Side-chain replacements in a minibinder against NHP2-like protein 1

The target was NHP2-like protein 1 from the grass tribe Andropogoneae. Its site centred on a helical stretch bearing hydrophobic side chains and acidic ones, bordered by strand residues and a loop near the N-terminus. All structures and binding effects described here came from computation rather than experiment.

Target sequence: MESVVNPKAYPLADAQLTMGILDIIQQAANYKQLKKGANEATKTLNRGISEFVVMAADTEPLEILLHLPLLAEDKNVPYVFVPSKQALGRACGVTRPVIACSVTSNEGSQLKLQIQGLKDSIEKLLI

Starting binder: DWLEELVRRLVRKGKIDALRRILRRSRDLLREIRQEYPGDRGEERSYEIRVLIRTIEKVLAEQ

Predicted structure:
């Protein structure tokens, strides 16, 4: 009997999904469809403009993020952890670590199909 | 309390499995904190997670 899930973070994206998530975050930053930070992610969820939320599994203390899964479930928004806050920060276009971010809705976005594909992949982890 | 309201809303929406997953993760994290930080230091560091655990347990027990 073994656990395949790190007890600090669920769901945790595998390496392949992580690369796709970080790529779309970099593109979302360029299209101004990204809000960085746990407080900003919370605001996007409350406003109903979040497509999905990404968090870093190596956040210390991790408990500062644990309201985000609850809120995302309440709003029916997919959420996922990636392993590294340093990698997430680089994808967001900053030189500091980022512990959470939110990819936001834009009806005219060139990213619409790519975002939907990632949402579908993330939703499969949450089943 | 905003946390309790949120948990009750999730129950009303039928998201019991999500709450149980979050509860299990929170309990695992608490165990880890207590192993790494024995005594008063661990209790201080784990306060927020303990509040979360108690809130979910309380609301689920009412079901």
């Amino acid at each position: 009997m073994e656990s395949v899930v790190n007890p600090k973070a669920y769901p945790l994206a595998d390496a392949q999904l992580t690369m796709g998530i970080l790529d779309i975050i970099q593109q979302a930053a360029n299209y101004k469809q990204l809000k960085k930070g746990a407080n900003e992610a919370t605001k996007t969820l409350n406003r109903g403009i979040s497509e999905f939320v990404v968090m870093a599994a190596d956040t210390e203390p991790l408990e500062i993020l644990l309201h985000l899964p609850l809120l995302a479930e309440d709003k029916n928004v997919p959420y996922v952890f990636v392993p590294s806050k340093q990698a997430l920060g680089r994808a967001c276009g900053v030189t500091r670590p980022v512990i959470a971010c939110s990819v936001t809705s834009n009806e005219g976005s060139q990213l619409k199909l790519q975002i939907q594909g990632l949402k579908d992949s993330i939703e499969k982890l949450l089943i | 309390d905003w946390l309790e309201e949120l948990v009750r809303r999730l129950v009303r929406k039928g998201k019991i499995d999500a709450l149980r997953r979050i509860l299990r993760r929170s309990r695992d994290l608490l165990r880890e904190i207590r192993q790494e930080y024995p005594g008063d230091r661990g209790e201080e560091r784990s306060y927020e997670i303990r509040v979360l655990i108690r809130t979910i347990e309380k609301v689920l027990a009412e079901q």

The starting binder, a 63-residue design with three helices, was the first lead. Its first helix and following loop met target H67, L70, L71, E73, D74 and N76. Its second helix ran from target E73 past P69 and Y10 towards L62 and K8, and its third touched target E63 and L66. Each candidate was made from the current lead and compared with it.

The first candidate, R21L with S46R, was predicted to weaken binding. Binder R21, in the second helix, had packed against target Y10, formed a salt bridge with E73 and hydrogen-bonded to the L126 backbone, whereas S46, in the third, had no steady contact. The candidate could not be placed reliably on the target, and neither replacement could be singled out.

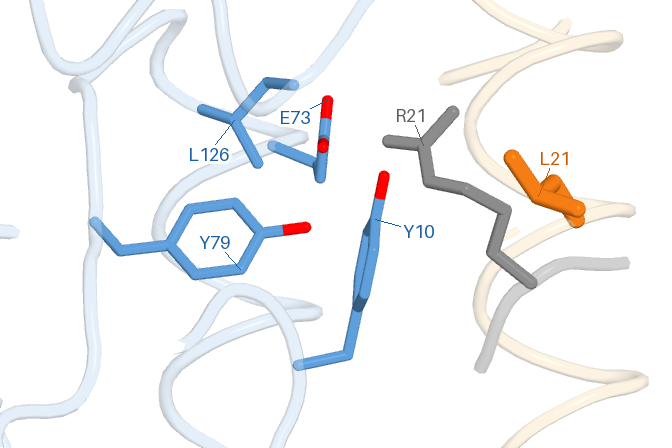
R21L overlaid on the earlier pose near target Y10, E73, Y79 and L126, with the old side chain gray, the new one orange and target residues blue. Throughout, dashed lines are the polar contacts of just the one model drawn; the text goes by what most predictions agree on, which may be fewer bonds.

E48S was expected to leave affinity about the same. Neither glutamate nor serine at this third-helix position held a steady contact with the target, so the lost charge apparently mattered little.

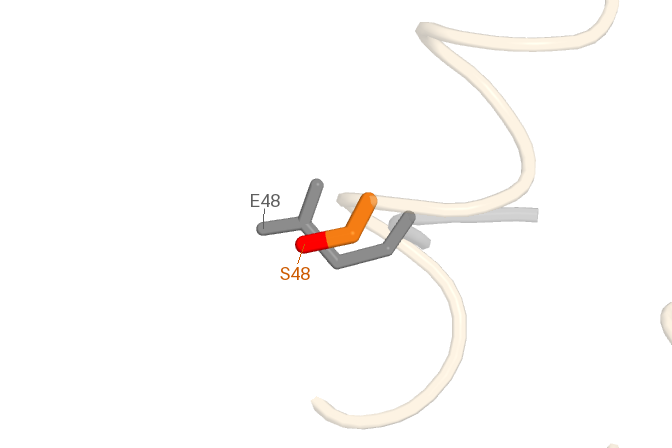
E48S, with no target residue close enough to draw.

For L29I, in the second helix, no appreciable change in binding was predicted. Leucine had packed against target L62, and isoleucine reached L66 too, while binder R25 gained contact with target K8. These additions brought no evident benefit, and the starting design remained the lead.

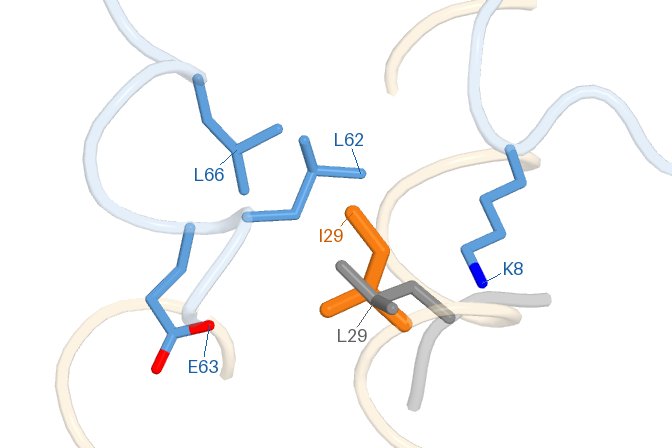
L29I with target K8, L62, E63 and L66.

Predicted affinity was similarly unmoved by L29M. Methionine left target L62 and lay against K8 instead, suggesting that position 29 could accommodate more than one arrangement of a moderately sized hydrophobic side chain.

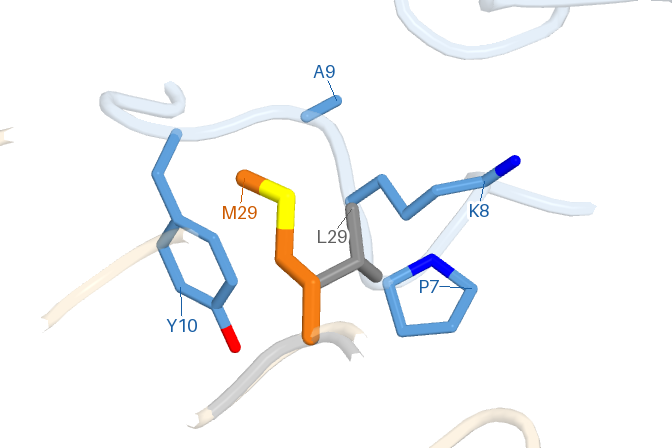
L29M near target P7, K8, A9 and Y10, with the old binder overlaid on the new pose.

Combining K15F with R21E was expected to reduce affinity. Binder K15, in the loop after the first helix, had made a salt bridge with target E73 and hydrogen bonds to its backbone and to N76. No dependable pose emerged. Together the replacements removed both positive partners of target E73 and put a negative charge nearby, a plausible source of repulsion.

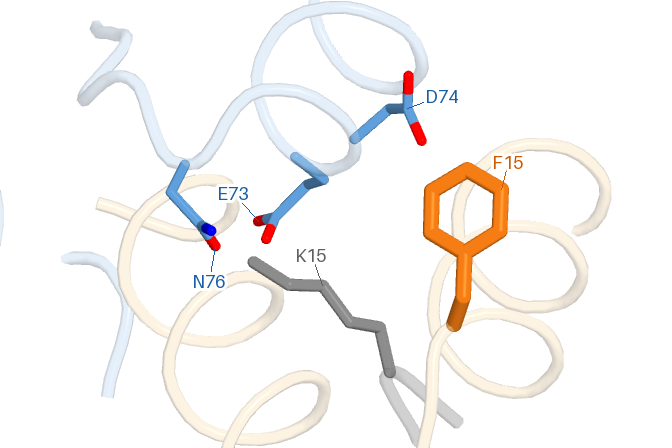
K15F overlaid on the earlier pose beside target E73, D74 and N76.

R25M was predicted to strengthen binding greatly. Arginine, in the middle of the second helix, had packed only against target Y10, whereas methionine contacted K8, A9, Y10 and L66. Its flexible, uncharged side chain probably fitted between the target's N-terminal loop and helix without the cost of burying a charge. Although binder L6 lost contact with target L71 and binder K15 no longer packed on target E73, this candidate became the current lead.

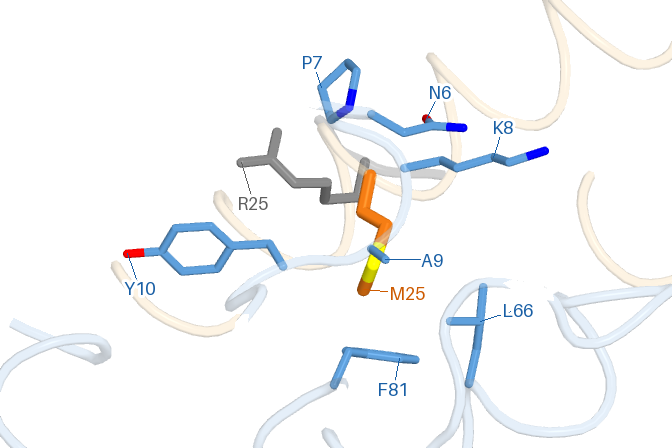
R25M among target K8, A9, Y10, L66 and F81.

A large loss of affinity was expected from K15L with M25Q, and the model gave no trustworthy pose. Leucine could not reproduce the lysine's polar bonds to target E73 and N76, while glutamine brought a polar amide to where methionine had packed against target A9, Y10 and L66. Either change, or both, could have been responsible.

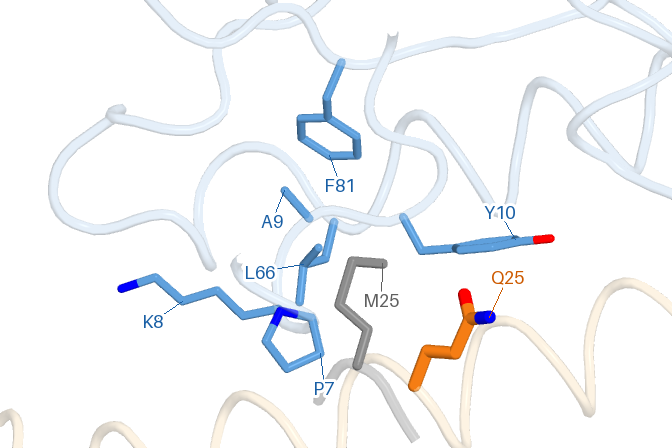
M25Q overlaid on the earlier pose near target K8, A9, Y10, L66 and F81.

The pairing of L29I and E32N was expected to enhance affinity. In the current lead, binder L29 touched target K8, L62 and E63; isoleucine settled on the hydrophobic L62 and L66. One helical turn along, asparagine gave up the glutamate's salt bridge with target K8 and only grazed N6 and K8. L29I alone had been neutral before M25 was present, so the gain might have come from N32, from the new context or from their combination. Both replacements were carried forward in the new lead.

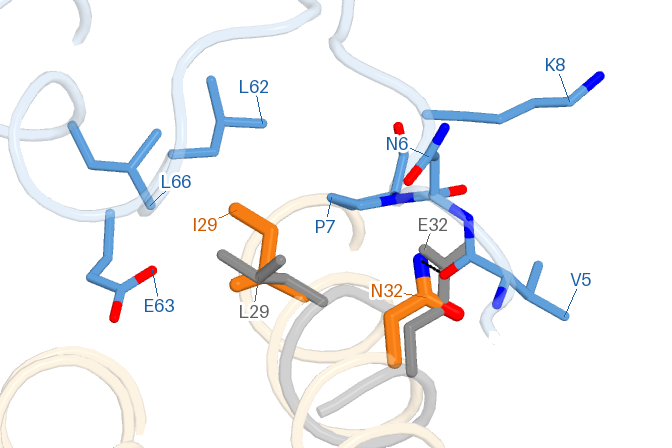
L29I and E32N with target N6, K8, L62, E63 and L66.

L10I was predicted to weaken binding severely. Binder L10, in the first helix, had packed against target L70, E73 and D74, and the isoleucine variant had no reliable placement. Since the two residues are isomers, shape was the likely cause: branching next to the backbone may have spoiled a close fit or strained the helix.

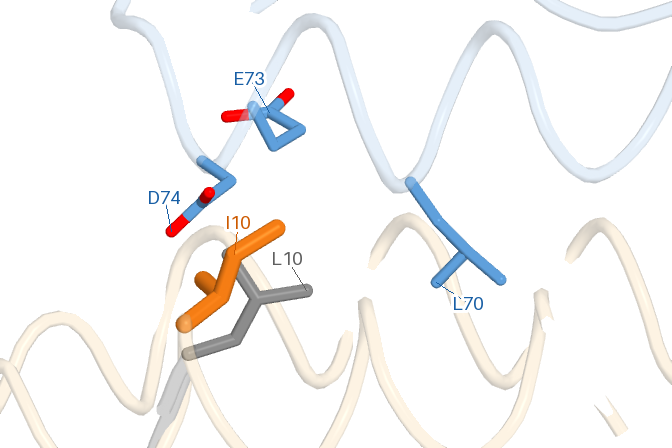
L10I overlaid on the earlier pose against target L70, E73 and D74.

With K15R and E36F together, affinity was expected to fall. Arginine preserved the lysine's bonds to target E73 and N76. Phenylalanine removed a second-helix glutamate that lay near the like-charged target E60, but found no steady contact of its own. The contacts did not explain the decline.

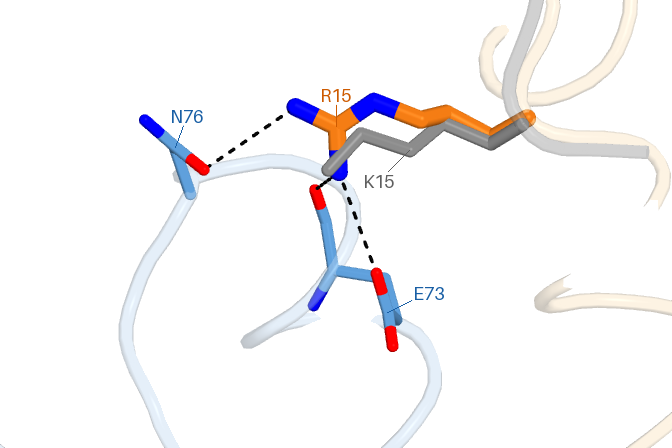
K15R beside target E73 and N76.

E36R left predicted binding essentially unchanged. Arginine turned the like-charge pairing with target E60 into a salt bridge and also packed against V4. At this edge of the site, water may have screened the charges enough to make the exchange unimportant, and the lead kept E36.

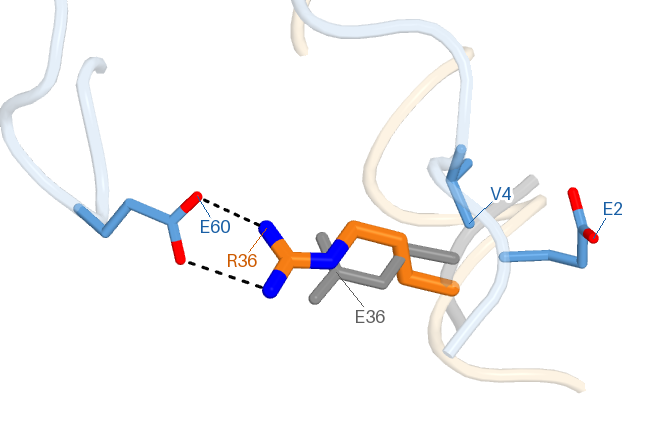
E36R with target E2, V4 and E60.

Weaker binding was predicted for I29W with E36K. Tryptophan retained contact with target L62 and L66 and added P7 and F81, while lysine formed a salt bridge with target E60. Binder M25, however, lost contact with target L66. Because arginine at position 36 had been neutral, crowding of the methionine by the bulky ring seemed the likelier explanation, though it was not tested separately.

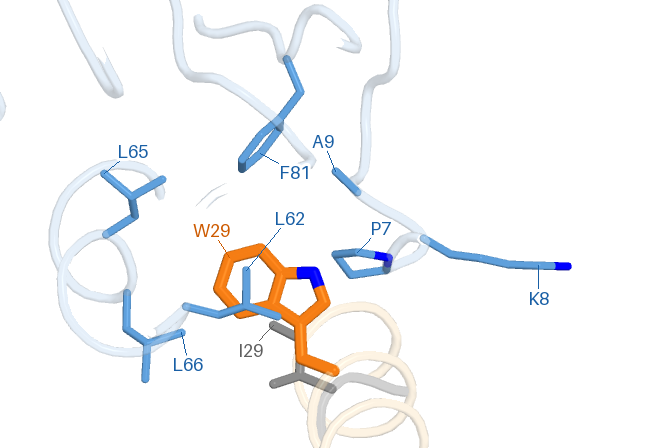
I29W among target P7, L62, L66 and F81.

L6F, in the first helix, was expected to reduce affinity. Phenylalanine kept the leucine's contacts with target L70 and D74 and added L71. Meanwhile binder L10 lost target L70, and binder K15 lost its hydrogen bond to the target E73 backbone. The larger ring seemed to gain its contact by displacing its neighbours.

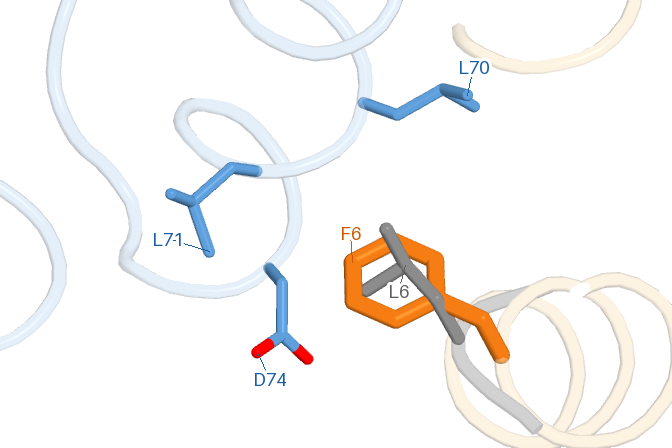
L6F against target L70, L71 and D74.

Little difference in affinity was expected from R21M. Methionine gave up the salt bridge with target E73 and the hydrogen bond to L126, but still packed against Y10 and reached I127. The arginine's polar bonds thus appeared dispensable in this lead, perhaps because nonpolar packing compensated. The replacement was not retained.

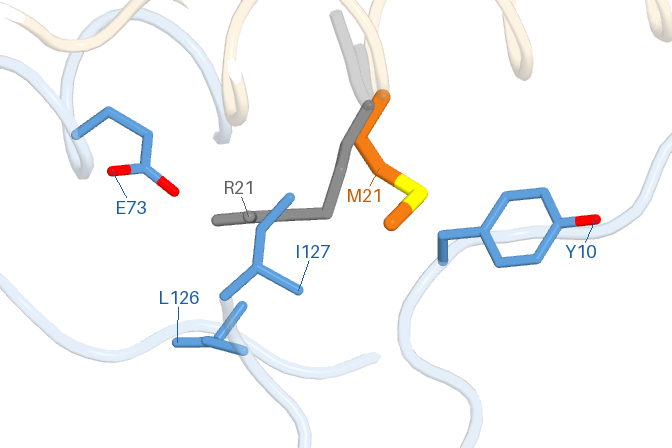
R21M with target Y10, E73, L126 and I127.

R21F together with I33Y was predicted to weaken binding. Phenylalanine packed against target Y10 and P11, losing the arginine's polar bonds. Further along the second helix, isoleucine had scarcely reached target E63, whereas tyrosine packed against it and hydrogen-bonded to it and to the L62 backbone. Rigid rings may have fitted less comfortably, but the contacts identified no clear cause.

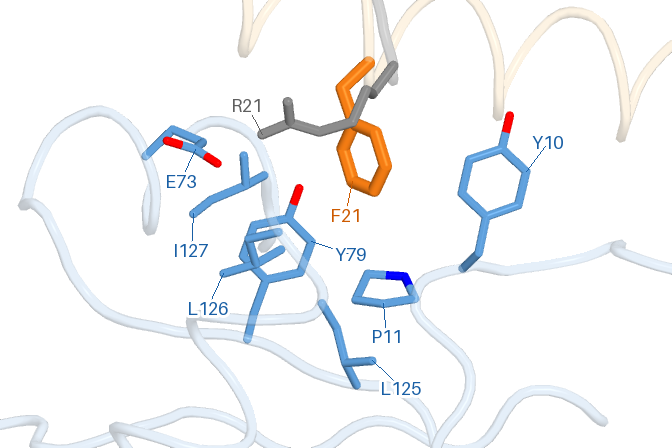
R21F near target Y10, P11, E73 and I127.

A reduction in affinity was expected when R9A accompanied I49M. In the first helix, alanine lost the arginine's salt bridge with target D74 and barely reached that residue. In the third, methionine kept the isoleucine's contact with target E63 and added L66. The missing salt bridge was a reasonable suspect, although neither replacement was tried alone.

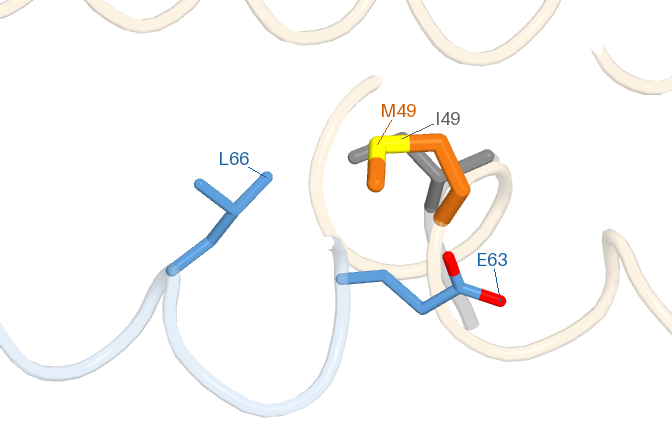
I49M beside target E63 and L66.

L19E was predicted to weaken binding sharply, and no credible pose was obtained. Binder L19, in the second helix, had only brushed target L70, so lost contact seemed an insufficient explanation. A charge beside that hydrophobic surface, or disruption of the binder's own core, could have accounted for the result.

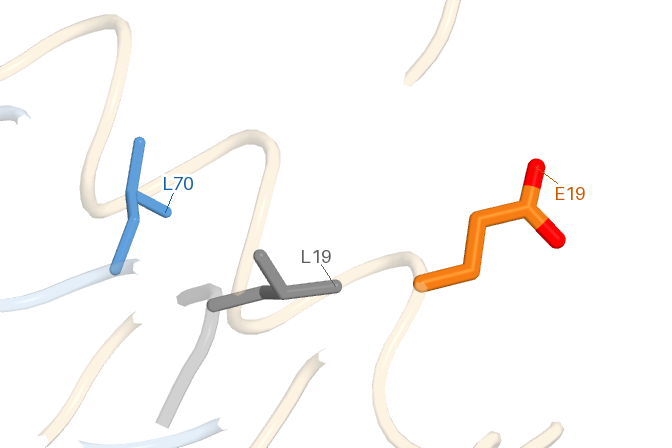
L19E overlaid on the earlier pose near target L70.

The best design overall carried R25M, L29I and E32N. It was predicted to bind far more strongly than the starting binder, through a confidently modelled interface in which M25 packed against target A9, Y10, L66 and F81.

Final binder: DWLEELVRRLVRKGKIDALRRILRMSRDILRNIRQEYPGDRGEERSYEIRVLIRTIEKVLAEQ

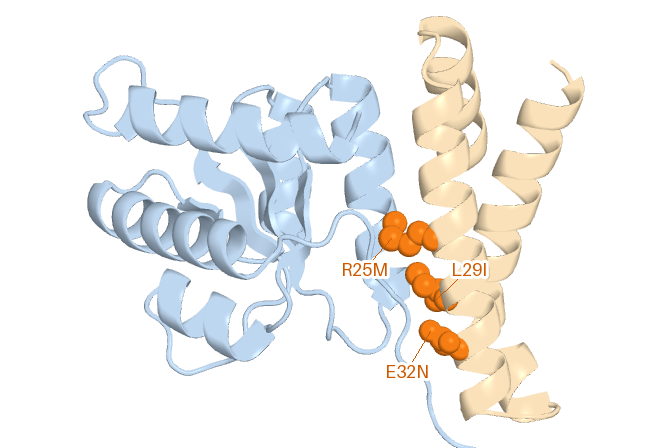
The final complex, with the target pale blue, the binder pale orange and side chains that differ from the start shown as orange spheres.

The predictions favored a binder that covered the target's hydrophobic surface with closely fitting aliphatic side chains. The clearest preference was for methionine at binder position 25, between target Y10 and L66. Isoleucine at 29, covering target L62 and L66, was favored together with asparagine at 32. Around target L70, leucines at binder positions 6, 10 and 19 each outperformed the alternative tried. Binder W2, I22, I49 and L52 completed the packing, though their individual contributions were not isolated.

The acidic patch at target E73 and D74 was met by binder R9, K13, K15 and R21. Candidates that removed the charge at 9 or 15 had weaker predicted binding, always alongside another replacement, while position 21 tolerated methionine. A salt bridge to target E60 offered no predicted gain. The changes to avoid were isoleucine at binder position 10, an acid at 19, a charged or polar residue at 25, and added aromatic bulk, which was unfavorable alone at 6 and in every combination tried elsewhere, even when it made new contacts.